# Substitutions in a nanobody against a Bradyrhizobium DUF4375 protein

The target was a DUF4375 domain-containing protein from Bradyrhizobium, or possibly one domain of it: MTRSPSIVPLVAADQDVYLVLEDFGSRLGRAWCETAEEDTSRATLVRRLIDGQYEHPSRIVAFNTAEGWSRDVTTDIADELRRRFVEIDEVTPALLEFLERAARH

The starting binder was a nanobody (VHH) of 120 residues: DVQLVESGGGLVQAGGSLRLSCAASGFLIYKHPTYWGRQAPGKGREWVSDIGPRPSSTYYASSVKGRFTISRDNAKNTLYLQMNNLKPEDTALYYCVKFEKRGDLFRQVWGQGTQVTVSS

The predicted pose of the binder on its target:
């Protein structure tokens, strides 16, 4: 029973975990962004995307180590954000950019 | 200066088709993300479909995918929504929406809307 300290949370529960790939361009590269280990849930990810806490979000992966799967959920998250943003008065440039990129996939 | 004028709504029977238009002025529609939204009676606003600045950037809500087609005519500066196989659940006021930059953020600019009513 060994856990990766930087990407996979230390929580052993059967829970879905969400990670964000940020794309800083060809010069600065791409990085998988850690979330706080205490709350890597879908709801927290969506809130952080709306709040602009990711500068250049490009892809989102969900995984569950107890169930043994991972998948690219970028389109699913983009759908959720589209349902949410019609209720938001002010939208960040990062959120709009993410939605445009997700539409191409 | 920025103006969005929707048209093409009306009364149609279930299974029918309508084509909505959004005439834009004050900005170039192909340079900005623009979307169709709708609001059914007594319900909140719902995103329907969007098209980005690039021609291949189209996307649809799951409830309309396969039935609705968004398109753009850059020469007329007009956005379209072709709606096929309409259902009573599609009854709503349909809006064309643009993002307008205000400082470091974007604000949504809504048109007046065009009513679509689908009878059963």
């Amino acid at each position: 029973m060994t856990r990766s300290p930087s990407i996979v949370p230390l929580v052993a529960a059967d829970q879905d975990v969400y990670l964000v790939l940020e794309d800083f361009g060809s010069r600065l590269g791409r990085a998988w962004c850690e979330t706080a280990e205490e709350d890597t849930s879908r709801a927290t990810l969506v809130r952080r995307l709306i709040d602009g806490q990711y500068e250049h979000p490009s892809r989102i992966v969900a995984f569950n180590t107890a169930e043994g799967w991972s998948r690219d959920v970028t389109t699913d998250i983009a759908d959720e954000l589209r349902r949410r943003f019609v209720e938001i008065d002010e939208v960040t440039p990062a959120l709009l950019e993410f939605l445009e990129r997700a539409a191409r996939h | 200066d920025v103006q969005l004028v929707e048209s093409g709504g009306g009364l149609v029977q279930a299974g029918g088709s309508l084509r909505l238009s959004c005439a834009a002025s004050g900005f170039l529609i192909y340079k900005h993300p623009t979307y169709w939204g709708r609001q059914a009676p007594g319900k909140g606003r719902e995103w329907v479909s969007d098209i980005g600045p690039r021609p291949s950037s189209t996307y649809y809500a799951s409830s309309v995918k396969g039935r609705f087609t968004i398109s753009r005519d850059n020469a007329k500066n007009t956005l379209y929504l072709q709606m096929n196989n309409l259902k009573p659940e599609d009854t709503a006021l349909y809006y064309c929406v643009k993002f307008e930059k205000r400082g470091d953020l974007f604000r949504q600019v809504w048109g007046q809307g065009t009513q679509v009513t689908v009878s059963s």

The site comprised two helical stretches of the target, Asp79 to Val86 and Pro93 to Arg104, and the loop between them. Here the target offered hydrophobic side chains (Phe85, Val91, Leu96), charged ones (Arg82, Glu100) and loop backbone available for hydrogen bonding. Of the nanobody's three binding loops, CDR1 lay against the first helix, CDR2 reached both helices, and CDR3 ran along the target loop and its hydrophobic neighbours.

All structures and outcomes were computed, and none was checked by experiment. Numbering is sequential along each chain, with no antibody scheme, and residues belong to the binder unless marked as the target's. Each trial was made from, and compared with, the best design so far, called the parent.

## Trial 1: F106L

In the presence of F106L, predicted binding to the target appeared enhanced. Phe106, in CDR3, had rested against target Pro93 and Leu96 while its backbone hydrogen-bonded to that of target Val91. Leucine kept all of this. Elsewhere, Gln108 gained a backbone hydrogen bond with target Asp89 and Ser57 met target Arg104, although some packing on target Phe85 and Val86 was lost. The smaller hydrophobic side chain may have let CDR3 settle better along the target loop. F106L was carried forward.

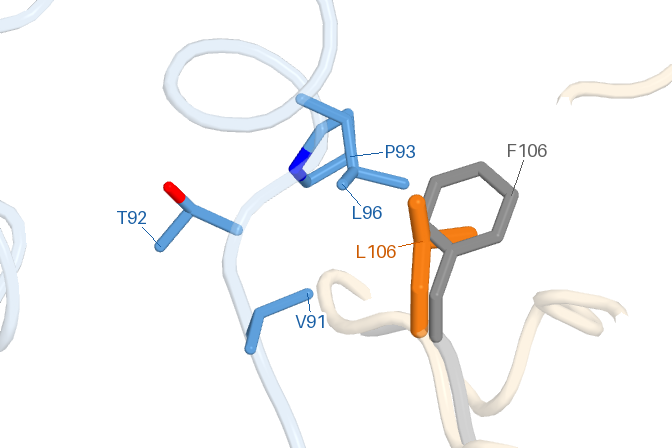
F106L beside target Val91, Thr92, Pro93 and Leu96, with the old side chain gray, the new one orange and target residues blue. Each close-up shows one of several predicted models, with close polar atoms joined by dashes; the text counts only contacts that most of the models share.

## Trial 2: D104M

For the D104M variant, the predicted strength of binding persisted. Asp104, in CDR3, only grazed target Pro93, and methionine did the same. A hydrophobic side chain usually pays off when it is buried, and this one apparently found little to cover. The parent was kept.

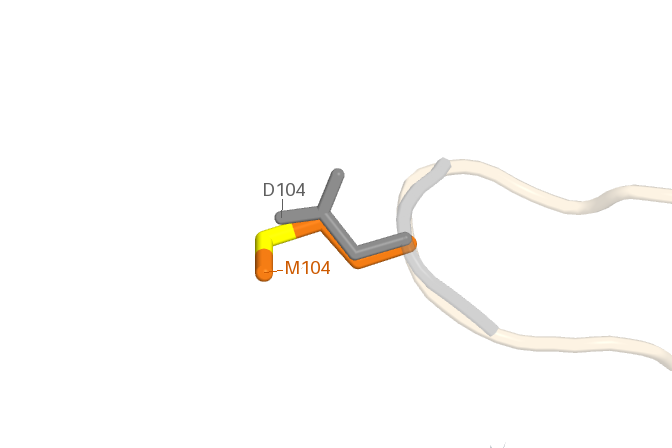
D104M, with no target residue near enough to draw.

## Trial 3: Y35F, R54Q, Y59H and L106I

Taken together, Y35F, R54Q, Y59H and L106I seemed to hurt predicted binding severely. In the parent, Tyr35 of CDR1 brushed target Val86, while in CDR2 Arg54 sat near the like-charged target Arg104 and Tyr59 lay against target Arg82. Leu106 covered target Pro93 and Leu96. The variant could not be placed reliably on the target, so its contacts were unknown and no single substitution could be blamed. All were discarded.

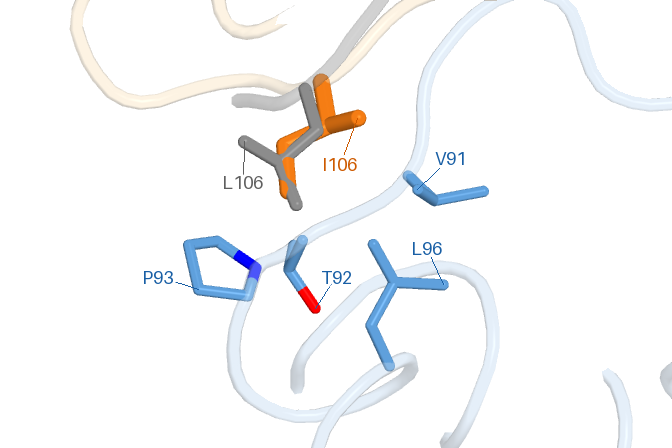
L106I with target Val91, Thr92, Pro93 and Leu96.

## Trial 4: D104F

As for D104F, the binder was predicted to bind about as well as before. The aromatic ring, like aspartate and methionine, scarcely reached target Pro93. Such different side chains giving the same result suggested that position 104 lay at the margin of the interface. The parent stood.

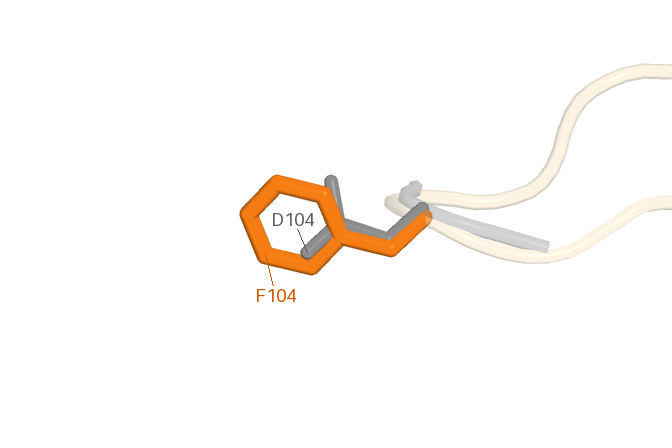
D104F, with no target residue in drawing range.

## Trial 5: Q108S

In the modelled complex, the Q108S variant bound less favorably than the parent. Gln108, in CDR3, had hydrogen-bonded to the backbone of target Phe85 and Ile88. Serine kept the bond to target Ile88 and the backbone pairing with target Asp89, but lost the bond to target Phe85. It was probably too short to bridge helix and loop as the glutamine amide had. Gln108 stayed.

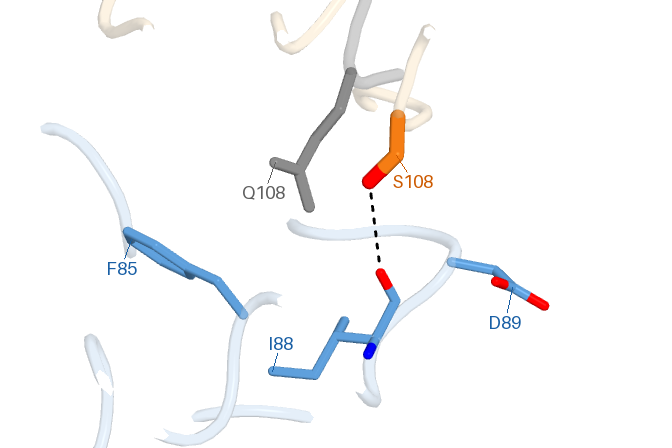
Q108S with target Phe85, Ile88 and Asp89.

## Trial 6: F99W

The F99W form of the binder was predicted to grip the target about as tightly as the parent. Phe99, in CDR3, sat against target Val91 and Leu96, and the larger tryptophan reached target Phe85 as well. Other contacts came and went, with Gln108 losing its backbone bond to target Asp89. The hydrophobic patch seemed to have room for a bigger ring, but gains and losses may have cancelled. F99W was not adopted.

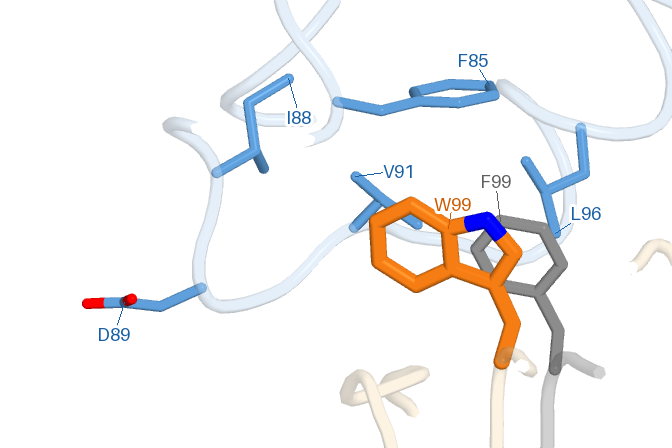
F99W with target Phe85, Ile88, Asp89, Val91 and Leu96.

## Trial 7: Y35M

With Y35M present, predicted binding appeared greatly diminished. Tyr35 made only glancing contact with target Val86 in the parent, yet with methionine no dependable binding arrangement emerged. That light contact did not explain so large an effect. The ring may have supported neighbouring binder residues in a way a flexible chain could not. Tyr35 was retained.

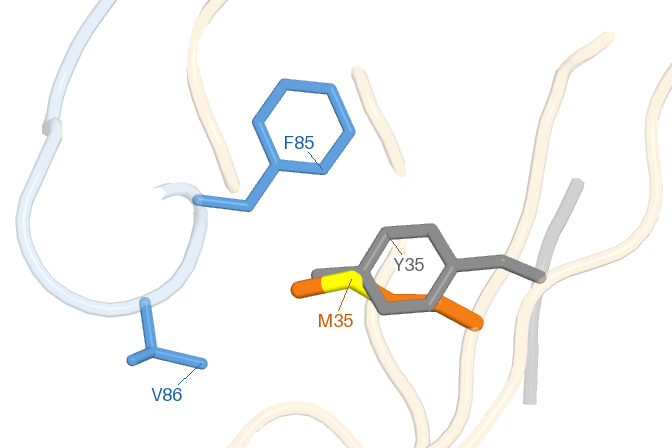
Y35M with target Phe85 and Val86.

## Trial 8: P33K, R54N, L105Y and L106V

For the variant with P33K, R54N, L105Y and L106V, the computed strength of binding shrank. Pro33, in CDR1, had touched target Leu96, whereas lysine brought a positive charge close to target Arg82. Asn54 removed the like-charge pairing with target Arg104 but made no lasting contact. In CDR3, Tyr105 kept target Glu90 and lost target Thr92, while Val106 kept leucine's contacts and added packing on target Val91. Repulsion at Lys33 was a plausible cause, though it was not isolated. The set was dropped.

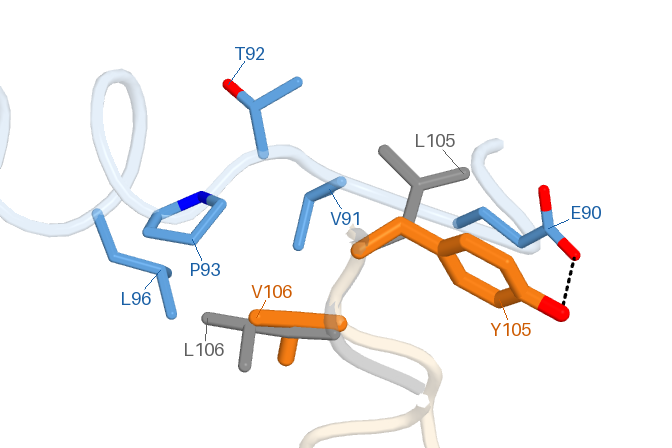
L106V and L105Y with target Glu90, Val91, Thr92, Pro93 and Leu96.

## Trial 9: G52H, S56D, S57D and L106W

The combination of G52H, S56D, S57D and L106W seemed to hurt modelled binding. In CDR2, His52 leaned on target Glu100, which glycine had hardly touched, and position 56 remained out of steady contact. Asp57 exchanged serine's contact with target Arg104 for a place near target Glu100, setting acid beside acid. Trp106 preserved leucine's contacts. Charge repulsion or added bulk could have been responsible, and the parent was unchanged.

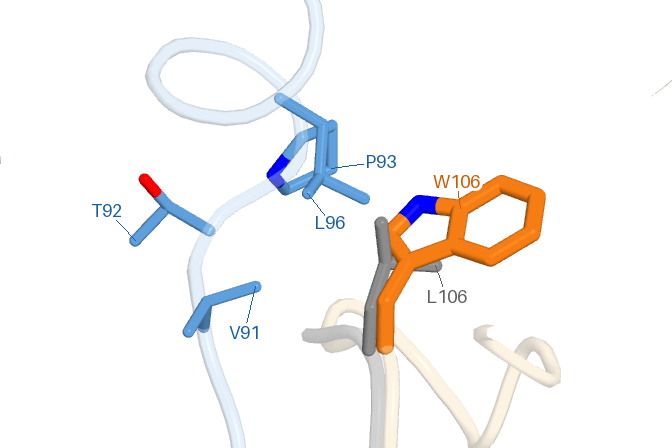
L106W with target Val91, Thr92, Pro93 and Leu96.

## Trial 10: L105N

As for L105N, the binder ended up with about the same predicted affinity. Leu105 had lain against Glu90 and Thr92 of the target loop. Asparagine instead contacted target Glu90 and Val91 and hydrogen-bonded to the glutamate. A new hydrogen bond often brings little net gain, because its partners must give up bonds to water, and that may have applied here. Leu105 remained.

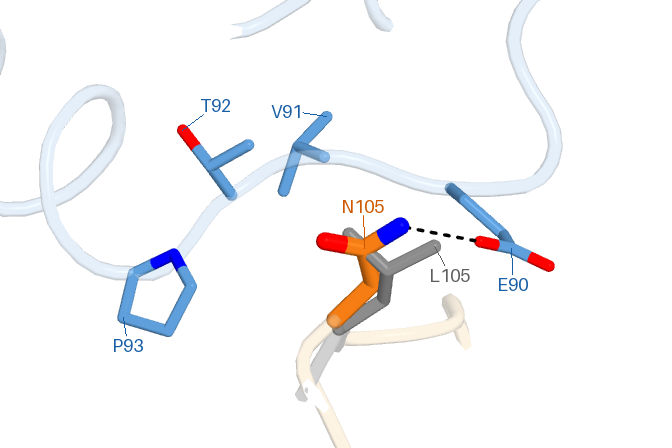
L105N with target Glu90, Val91, Thr92 and Pro93.

## Trial 11: P33L

In the computed complex, the P33L variant bound more favorably than the parent. Where proline had touched target Leu96, leucine packed against target Phe85. Tyr35 also returned to that ring, framework Trp47 met target Arg83, and Tyr59 reached target Ala103. Fuller hydrophobic cover of target Phe85 may have outweighed the losses, which included the backbone bond between Gln108 and target Asp89. P33L joined F106L in the parent.

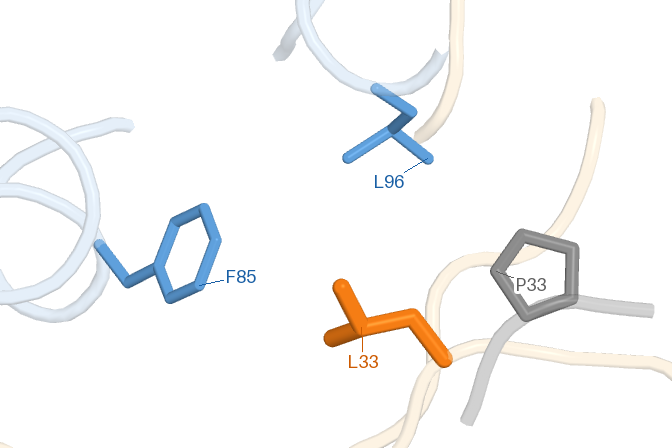
P33L with target Phe85 and Leu96.

## Trial 12: Q108R

The Q108R form was predicted to grip the target less tightly. Arginine made a salt bridge and a backbone pairing with target Asp89, lay against target Ile88, and hydrogen-bonded to the backbone of target Val86 and Ile88. Like serine, however, it lost glutamine's bond to the backbone of target Phe85. That particular bond appeared to matter more than the added contacts. Q108R was rejected.

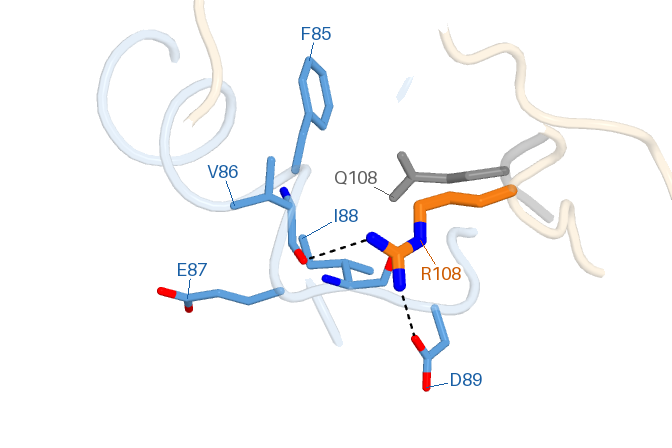
Q108R with target Phe85, Val86, Glu87, Ile88 and Asp89.

## Trial 13: G52T, T58A, K101P and D104P

In the presence of G52T, T58A, K101P and D104P, computed binding appeared enhanced. The new side chains did little directly. Thr52 skimmed target Arg82 and Ala103 where glycine had made no steady contact, positions 58 and 101 had no stable target partner before or after, and Pro104 grazed target Pro93 as aspartate had.

Nearby in CDR2, however, Pro53 now packed against target Glu100, and Pro55 against target Ala103 and Arg104. Replacing glycine and introducing proline both restrict backbone motion, so CDR2 and CDR3 may have been held in more suitable shapes. No substitution could be credited alone, and all four were carried forward.

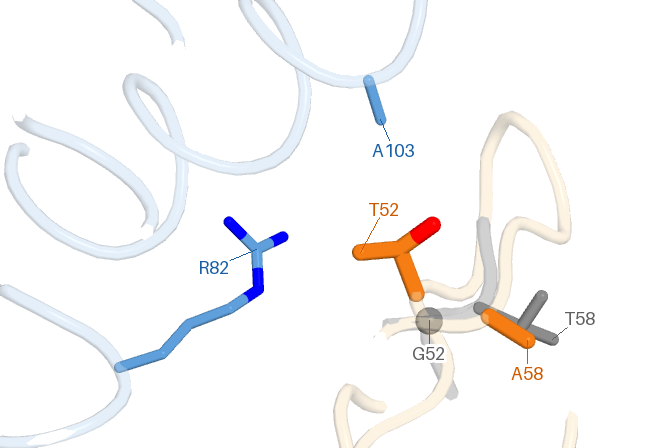
G52T and T58A with target Arg82 and Ala103.

## Trial 14: P53A

For the P53A variant, the expected strength of binding held steady. Proline's packing against target Glu100 gave way to hydrogen bonds from the backbone of Ala53 and Arg54 to the same residue. Alanine has the backbone NH that proline lacks, and the polar contacts may have compensated for the lost ring. The parent kept Pro53.

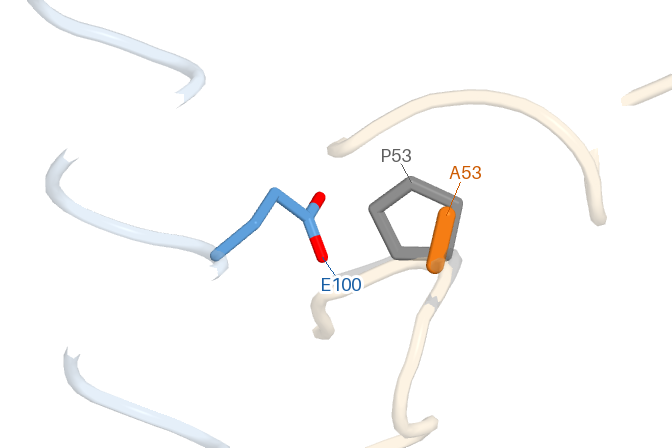
P53A with target Glu100.

## Trial 15: D50Q, P53H, S57M and Y59E

Together, D50Q, P53H, S57M and Y59E seemed to hurt predicted binding badly. All lay in CDR2. Asp50 had formed a salt bridge with target Arg82, which Gln50 hardly reached. Glu59 made its own salt bridge to that arginine, in place of tyrosine's packing against it. His53 bonded through its backbone to target Glu100, Met57 pressed more closely on target Ala103, and Leu33 lost target Phe85. A relocated salt bridge apparently could not stand in for the original arrangement, although the individual effects were not separated. None was kept.

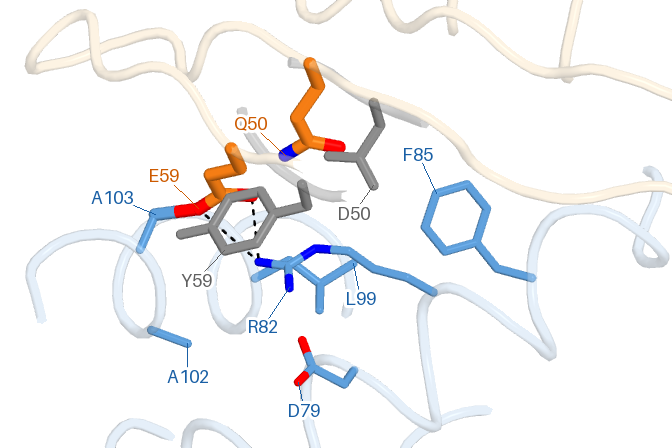
Y59E and D50Q with target Asp79, Arg82, Phe85, Leu99, Ala102 and Ala103.

## Trial 16: Q108F

As for Q108F, the binder ended up with far weaker predicted binding. Phenylalanine lay against target Phe85, Ile88 and Asp89, but its ring could not supply glutamine's hydrogen bonds to the target backbone. Covering polar backbone groups without giving them a partner is costly, which may explain why it fared worse than serine or arginine. Gln108 was again retained.

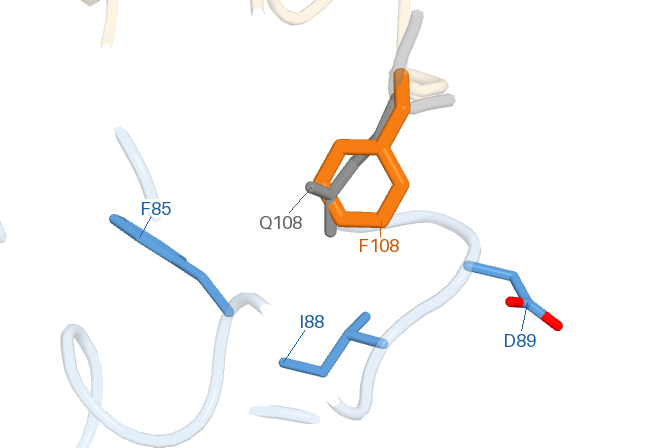
Q108F with target Phe85, Ile88 and Asp89.

## Trial 17: T34M

In the modelled complex, the T34M variant bound about as favorably as the parent. Although position 34 sat between two CDR1 residues that touched the target, neither threonine nor methionine made a steady contact, probably because the side chain pointed away. Leu106 gained contact with target Thr92 to no evident benefit. The parent was unchanged.

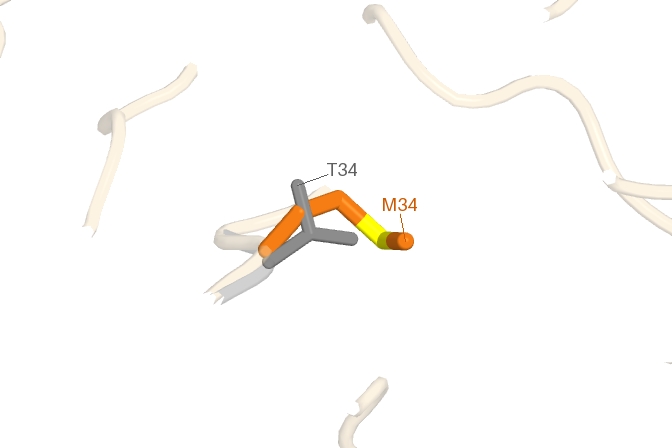
T34M, with no target residue close enough to show.

## The final design

The best design was the parent established in trial 13: DVQLVESGGGLVQAGGSLRLSCAASGFLIYKHLTYWGRQAPGKGREWVSDITPRPSSAYYASSVKGRFTISRDNAKNTLYLQMNNLKPEDTALYYCVKFEPRGPLLRQVWGQGTQVTVSS

It carried P33L, G52T, T58A, K101P, D104P and F106L. Its predicted binding was far better than that of the starting nanobody, although confidence in the modelled interface was only moderate.

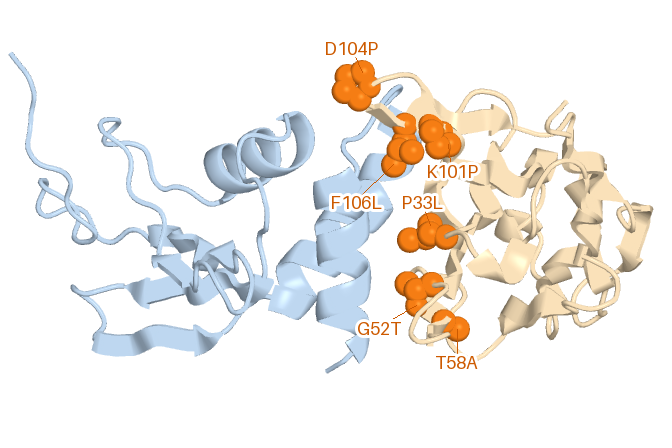
The whole final complex, with the target pale blue, the binder pale orange and side chains that differ from the start as orange spheres.

## What this target wants from a binder

The predictions favored hydrophobic cover for target Phe85, Val91, Pro93 and Leu96, supplied by Leu33, Tyr35, Phe99 and Leu106. Leucine was an improvement on its own at both 33 and 106, and position 99 accepted either phenylalanine or tryptophan. Tyrosine was strongly preferred to methionine at 35.

They also favored precisely placed polar groups. Glutamine at 108, bonding to the backbone of target Phe85 and Ile88, outperformed shorter, charged and aromatic replacements. Target Arg82 was met by an acid at 50, with aromatic packing from Trp47 and Tyr59, although none of these was tested alone. Changes likely to stiffen CDR2 and CDR3 were part of a favorable group, while the single substitutions at 34, 53, 104 and 105 made little difference.

The predictions argued against giving up the hydrogen bonds of Gln108 or the ring of Tyr35. More tentatively, since the evidence came from combined substitutions, they disfavored a positive charge at 33 near target Arg82, an acid at 57 near target Glu100, and loss of the Asp50 salt bridge.